# Designing a minibinder for ribosomal-protein-alanine N-acetyltransferase

The target is ribosomal-protein-alanine N-acetyltransferase from Beutenbergiaceae.

Target sequence: MWPTRITDGRLELRPLRRRDFREWNELRRRNAAWLQPWEATVPPTEGRPAMTFGQWIRESNRAARAGQSRPWAVWLEGRLVGQVTVTGITRGSLSSAAIGYWISRDVAGRGITPRAVALAVDDCFGTLGLHRVEINIRPENAASLRVVAKLGLRDEGVRKAYLHIQGHWADHRTFAITAEEVTGTMVERLEANLAAAAAAAAAAAAVPAAPEPREIPGS

Starting binder sequence: DDDDDDDDDDDNKELAEQLKAVRKFAEENGYDFEEVLSKYRQLHGQNPGDFNPSAILEQVKREIEEEEQ

Here is the predicted structure of the unmutated complex.
């Protein structure tokens, strides 16, 4: 069913509307350098037409109503801050989808992205009834890798030359999780993982030992 | 759903603003308008979700400059 929204405290996943054009453009402009190294592009050989924002919203909603994707924007206290998109929804023997995401630099590292992704995974396993979800990440994208680590997704190796990014086909690491690997919800799994990490950090700080390298950006 | 109203008028206004930005950019930099427009449309189509003419035109400038090197 589309359109749909998911609300979790201050955080909301909901589709973009045509009236969001100015806020979307300002967000994209502010974050262009932050996002460009990681964002999939369409190769010139695909002949993809340019679209207006309104055309893009209409096409995105058409694809979502057809069960092909779920393109949520991420809203924090009513402010547009990012995107979580379910793509490649494949039924039958695979029963799987992929999730892509990005967050604005000014709110990165505040735990917003892992929670938004967890909500989207729960929708995939619950409402969509899918068996598997995967996330494909450039090996160099440390911030994105920390998101999947917090969620506890399994590393399934490298897909060579997987997605087109700014003129070339880039390798991606694939991380996945299946519905039976999750005891309750992905949100609960995230919360348990974050609590365990906080407890481990508190225990390490209580021990007067030589410094250990702990540089974990993005939460 | 909010997406059924006045679509053609809004699209036409956005397209006109894009063309205006392309023409201004070509004039300001001494580039051929048709060359800039062609590159602009191609790059716009390669980057789904980006609707800022200025950002796309800066990439057009980089491509023209790289071709001239």
């Amino acid at each position: 069913m589309w359109p749909t929204r998911i609300t979790d405290g201050r955080l909301e996943l909901r589709p973009l509307r045509r009236r969001d054009f100015r806020e979307w453009n300002e967000l994209r402009r502010r974050n262009a350098a932050w996002l460009q190294p990681w964002e999939a592009t369409v190769p010139p050989t695909e002949g993809r037409p340019a679209m207006t924002f309104g055309q893009w919203i209409r096409e995105s909603n058409r694809a979502a109503r057809a069960g092909q994707s779920r393109p949520w924007a991420v809203w924090l206290e009513g402010r547009l801050v990012g995107q979580v998109t379910v793509t490649g929804i494949t039924r039958g023997s695979l029963s799987s989808a992929a999730i892509g995401y990005w967050i604005s630099r000014d709110v990165a590292g505040r735990g917003i992205t892992p929670r938004a992704v967890a909500l989207a995974v729960d929708d995939c396993f619950g409402t969509l009834g899918l068996h598997r979800v995967e996330i494909n990440i450039r090996p160099e994208n440390a911030a994105s890798l920390r998101v999947v680590a917090k969620l506890g997704l399994r590393d399934e190796g490298v897909r060579k030359a997987y997605l087109h990014i700014q003129g070339h086909w880039a390798d991606h690491r694939t991380f996945a999780i299946t519905a039976e690997e999750v005891t309750g919800t992905m949100v609960e799994r995230l919360e348990a993982n974050l609590a365990a990490a906080a407890a481990a950090a508190a225990a390490a700080a209580a021990v007067p030992a030589a410094p250990e390298p702990r540089e974990i950006p993005g939460s | 759903d909010d997406d059924d109203d006045d679509d053609d008028d809004d699209d036409n206004k956005e397209l006109a603003e894009q063309l205006k930005a392309v023409r201004k950019f070509a004039e300001e930099n001494g580039y051929d308008f048709e060359e800039v427009l062609s590159k602009y449309r191609q790059l716009h189509g390669q980057n789904p979700g980006d609707f800022n003419p200025s950002a796309i035109l800066e990439q057009v400038k980089r491509e023209i400059e790289e071709e001239e090197q």

All structures here are predicted, and every verdict on binding is computed from those models rather than measured.

## The binder's central loop and the end of helix 2

What does P48Q do in the loop after the binder's second helix?

Result: The mutant ranks far lower than the parent sequence, meaning the best design so far. P48 rests against target V42, but with glutamine there the complex cannot be modelled reliably. Proline restricts backbone motion, so it may help hold this loop in shape.

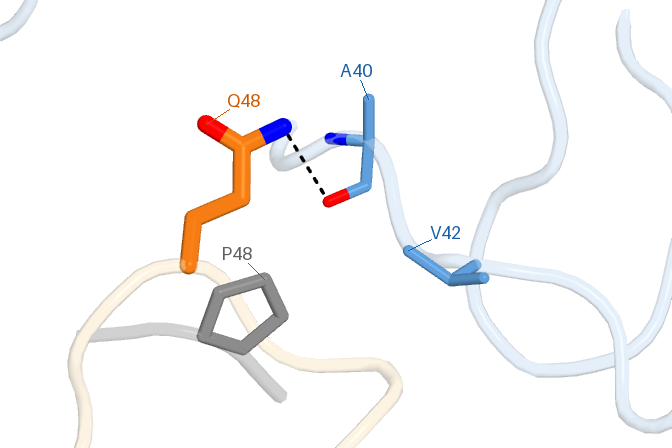
Binder edit P48Q near target A40 and V42, with the old side chain in gray, the new one in orange and target residues in blue. Here and below, any dashes link polar atoms that lie close in one sampled model; the text counts only contacts that most of the models share.

How does Q46E fare at the end of helix 2?

Result: It is predicted to be tolerated, ranking about level, and is not kept. Like glutamine, E46 lies against target V42 and P44 and forms a backbone-to-backbone hydrogen bond with V42. Binder P48 also picks up target R48. A bond between backbones needs no particular side chain, which may explain why the added charge matters little.

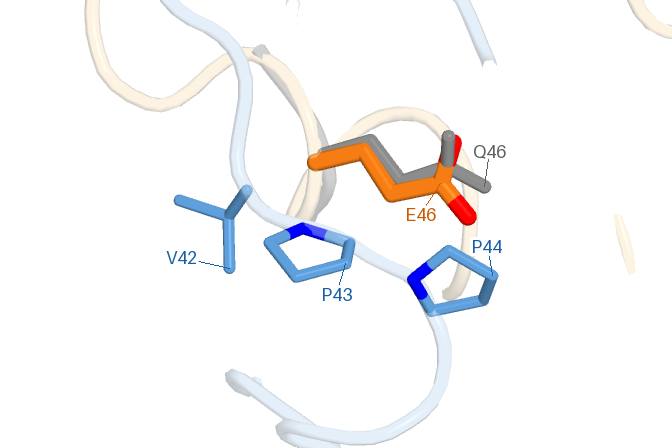
Q46E beside target V42, P43 and P44.

What happens with F51I in the central loop?

Result: This edit is predicted to weaken binding greatly. F51 nestles among target F21, T52, F53 and W56, a largely aromatic patch, and the mutant has no trustworthy placement. Isoleucine is hydrophobic too, but its shorter, branched side chain probably cannot cover the surface that a flat ring does.

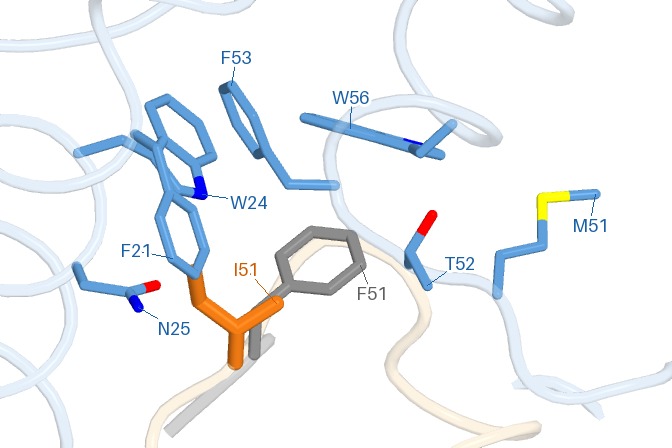
F51I, laid onto the parent's pose, among target F21, W24, T52, F53 and W56.

## The binder's N-terminal stretch and the target's aromatic patch

What is the effect of D11A in binder helix 1?

Result: The mutant ranks far lower. D11 sits against target T52, hydrogen bonds to it and forms a salt bridge with target R58. Alanine can make neither polar interaction, a plausible reason why no dependable complex emerges.

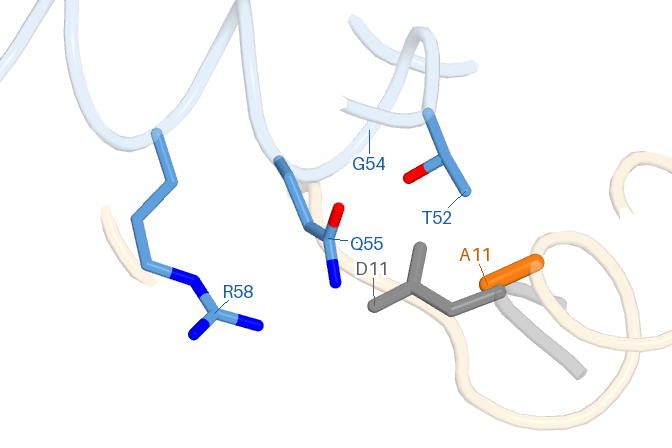
D11A near target T52, G54, Q55 and R58.

How does D7W play out in the binder's acidic tail?

Result: The ranking hardly moves, and the parent stays. D7 forms salt bridges with target R18 and R58, whereas W7 leans against the same arginines. Aromatic rings can associate favorably with arginine, so one kind of contact may be compensating for the other.

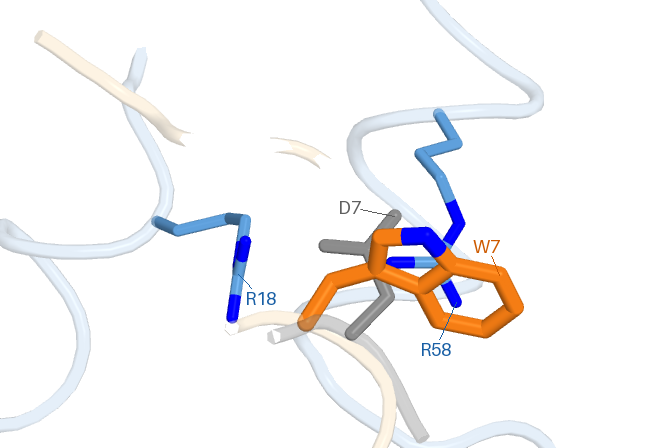
D7W with target R18 and R58.

What about F51H, back in the central loop?

Result: It is predicted to be severely damaging. The model cannot place this mutant with confidence, leaving no reliable counterpart to the contacts of F51 with target F21, T52, F53 and W56. Histidine has a ring but is smaller and more polar. Together with F51I, this suggests that the patch needs both ring shape and a broad nonpolar surface.

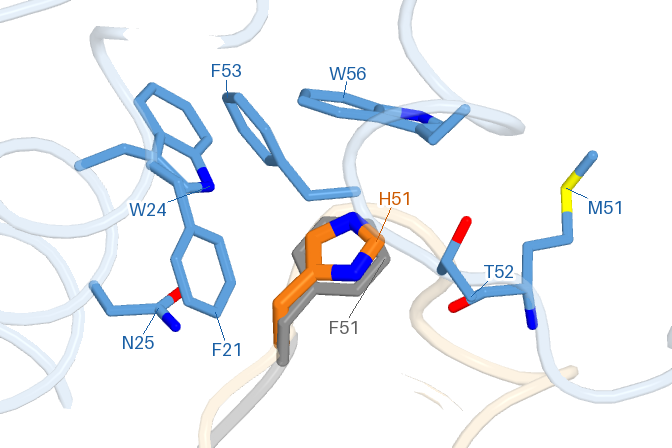
F51H among target F21, W24, T52, F53 and W56.

## The binder's tail, helices 1 and 2, and the central loop

What comes of pairing D1G, at the binder's tip, with N47Q in the central loop?

Result: The pair ranks lower and is dropped. D1 only grazes target P3, as N47 does target T41, and neither replacement keeps a stable contact. Elsewhere, binder H44 loses its hydrogen bond to the backbone of target M51, and binder F51 loses touch with target F21. Neither edit can be blamed individually.

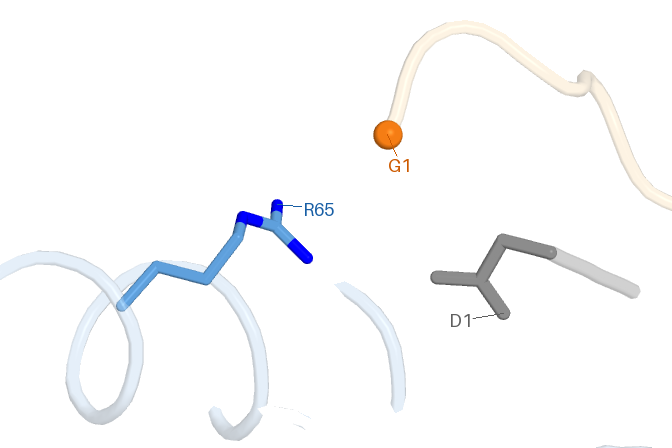
D1G near target R65, with the old binder laid onto the new pose.

What comes of pairing D8T in helix 1 with G45A in helix 2?

Result: The pair is predicted to strengthen binding and becomes the parent sequence. Position 8 has no lasting target contact before or after, and A45, like the glycine, only brushes target V42, R48 and A50. Binder D11 even loses its close packing with target T52, and binder H44 its hydrogen bond to target M51.

The contacts therefore do not explain the gain. Alanine generally stabilizes a helix better than glycine, but its contribution cannot be separated from that of D8T.

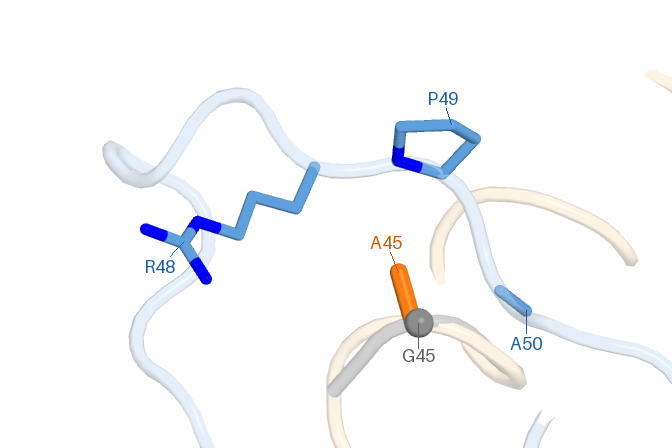
G45A beside target R48, P49 and A50.

What does L15K do in helix 1?

Result: It ranks lower than the new parent. Both leucine and lysine lie against target T52, so the contacts offer little explanation. One possibility is that a positive charge is unwelcome near such an arginine-rich surface.

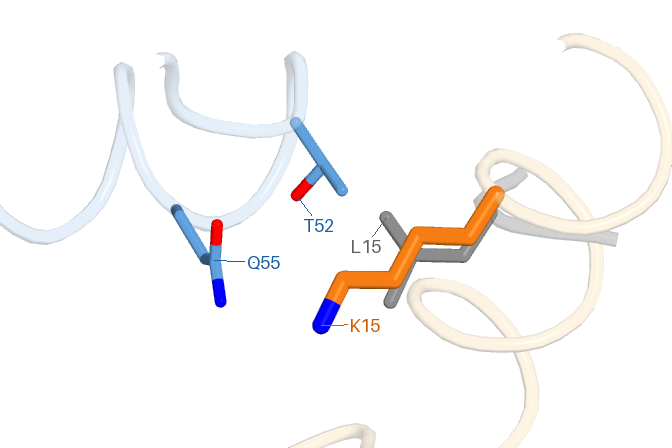
L15K beside target T52 and Q55.

How do D11Y in helix 1 and A45W in helix 2 fare together?

Result: They are predicted to be highly damaging. In this parent, D11 forms salt bridges with target R18 and R58 and hydrogen bonds to T52, while A45 skims the target surface. The mutant yields no convincing complex. Lost charge at 11 or crowding by either large ring could be responsible.

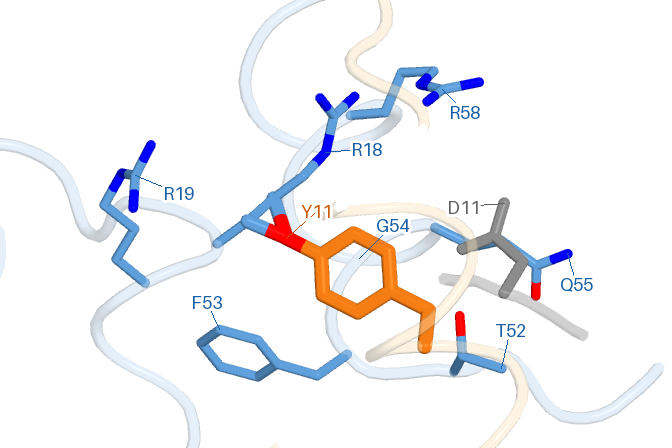
D11Y near target R18, T52, F53, Q55 and R58.

What happens with D11T on its own?

Result: Predicted binding weakens sharply. T11 makes only glancing contact with target T52 and Q55, without the aspartate's salt bridges or hydrogen bond. Binder D10 also loses its salt bridge to target R18, and new packing of binder D7 against R18 and binder A45 against target A50 does not compensate. A small polar side chain is apparently not enough here.

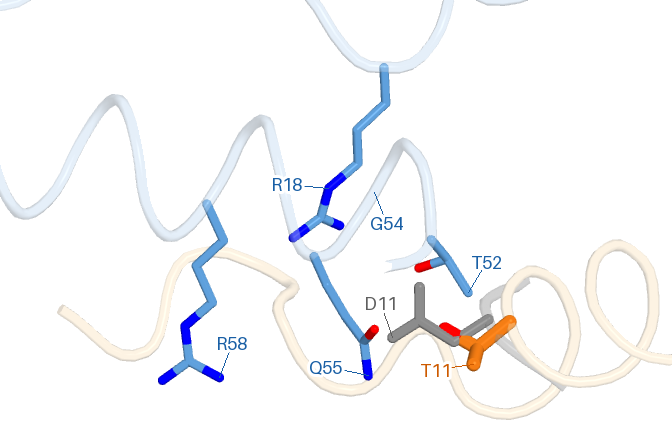
D11T with target R18, T52, Q55 and R58.

What is the effect of D4N in the tail together with D11E?

Result: The mutant ranks far lower. In the parent, D4 hydrogen bonds to target N61 and forms a salt bridge with R65, while D11 engages R18, R58 and T52. No reliable arrangement is found after the edits. Glutamate keeps the charge but reaches farther, hinting that length matters at 11, although the charge removed by D4N could also account for the drop.

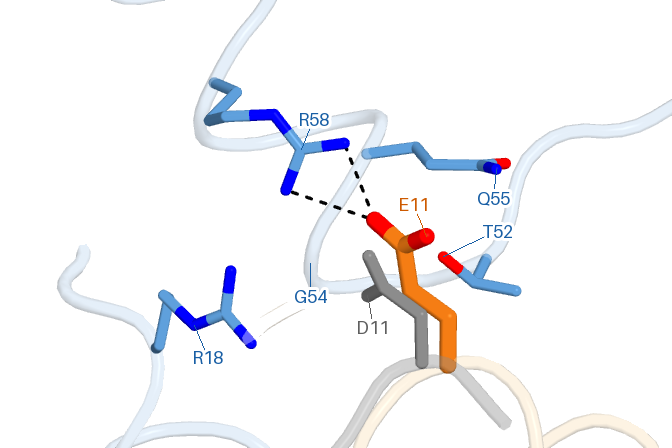
D11E near target R18, T52, Q55 and R58.

How does P48Q behave in the parent that carries D8T and G45A?

Result: It ranks lower, though the drop is smaller than before. This time Q48 is modelled against target V42, just as proline is. Binder F51 loses target F21, while binder D2, H44 and A45 gain contacts with target R18, M51 and A50, respectively. Since reaching V42 does not suffice, proline's value may lie in shaping the loop.

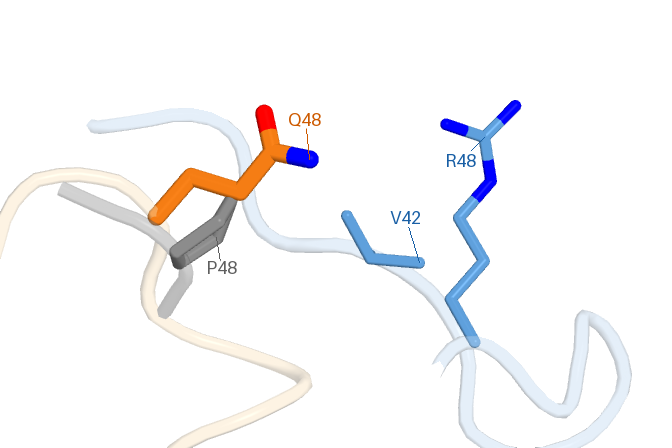
P48Q beside target V42 and R48.

## Around target N25, R28 and R29

What does N52D do in the binder's central loop?

Result: The edit is predicted to be advantageous and is carried forward. N52 makes only faint contact with target N25 and R29, whereas D52 settles against N25 and forms a salt bridge with R29. Aspartate has nearly the same shape as asparagine, so the added charge is the likely benefit. The gain comes even though binder F51 loses its contact with target F21 and its backbone hydrogen bond to N25.

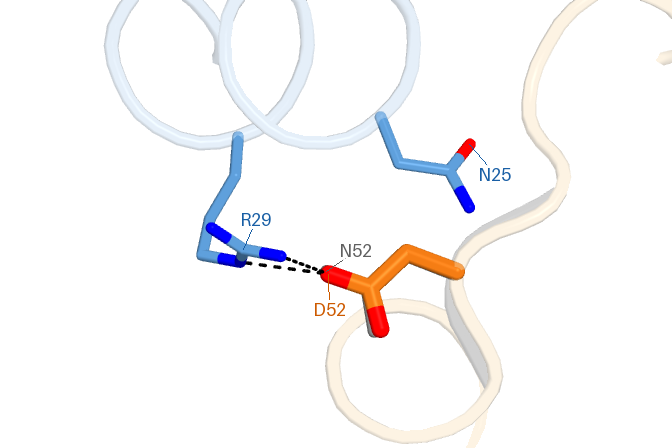
N52D with target N25 and R29.

How do Q46A in helix 2 and D50L in the loop fare together?

Result: The pair is predicted to be tolerated, with no clear gain, and is not kept. A46 retains the backbone hydrogen bond to target V42 but gives up contact with P44. L50 replaces a salt bridge to target R28 with packing against it, and removes a negative charge close to target E39. Binder A45 gains contact with target A50, and the backbone of binder G49 hydrogen bonds to R28. Gains and losses may simply cancel.

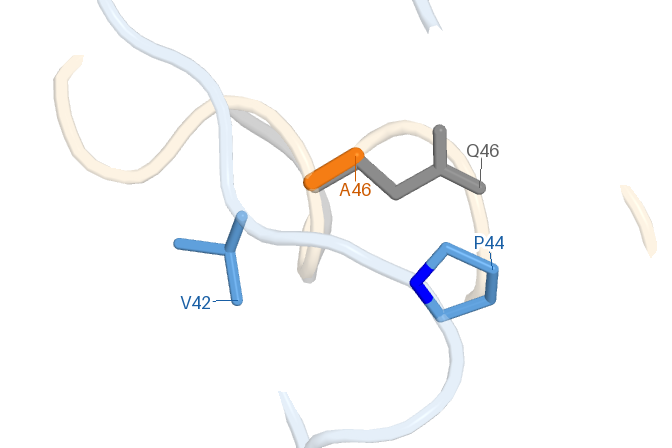
Q46A beside target V42 and P44.

## Binder helix 3

What happens with A55I in the third helix?

Result: The mutant ranks higher and becomes the parent sequence. A55 has no consistent target contact, but I55 reaches target R28 and R29. Arginine has a hydrocarbon stem beneath its charged tip, which probably suits the larger nonpolar side chain. The tail's contacts shift too: binder D2 and D3 gain hydrogen bonds to target R18, D3 meets target R17, and binder D7 lets go of target R58.

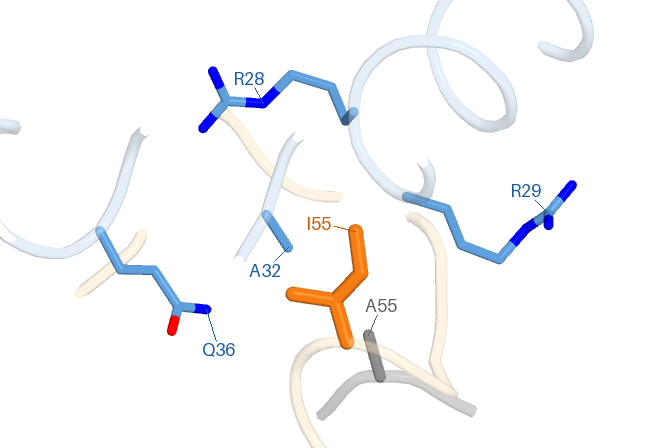
A55I near target R28, R29, A32 and Q36.

What about R62Y, farther along the same helix?

Result: Predicted binding is essentially unchanged, so the parent stays. R62 just brushes target Q36, and Y62 makes no persistent contact. This position seems too peripheral for the swap to matter.

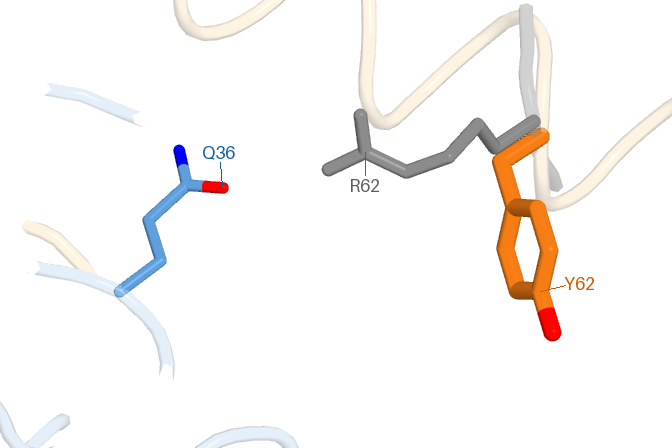
R62Y near target Q36.

## What this target wants from a binder

The best design carries D8T, G45A, N52D and A55I. It ranks far higher than the starting binder, and its interface is predicted with confidence.

Final binder sequence: DDDDDDDTDDDNKELAEQLKAVRKFAEENGYDFEEVLSKYRQLHAQNPGDFDPSIILEQVKREIEEEEQ

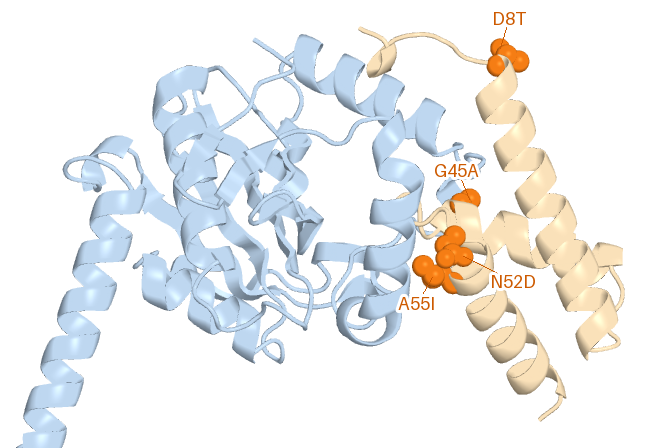
The final complex, with the target in pale blue, the binder in pale orange and side chains that differ from the start as orange spheres.

The predictions favor keeping binder D11 and F51 above all. Position 11 suits a short acidic side chain that can hydrogen bond to target T52 while pairing with R58. Position 51 suits a nonpolar aromatic ring against target T52, F53 and W56. Binder P48 beside target V42 and L15 beside target T52 are also preferred to the alternatives tried.

Along the target helix bearing N25, R28 and R29, the models reward both charge and nonpolar bulk: aspartate at binder position 52 and isoleucine at 55. T8 and A45 are favored as a pair, for reasons the contacts leave open. The acidic tail complements target R18, R58 and R65, although position 7 also accepts tryptophan. Positions 46 and 62 appear permissive, with 46 keeping its backbone bond to target V42 in both variants, and leucine at 50 is tolerated alongside Q46A.

The predictions argue against removing the acid at 11, putting isoleucine or histidine at 51, exchanging P48 for glutamine or placing lysine at 15. They also disfavor D1G with N47Q, D11Y with A45W and D4N with D11E, though those edits are judged only in combination.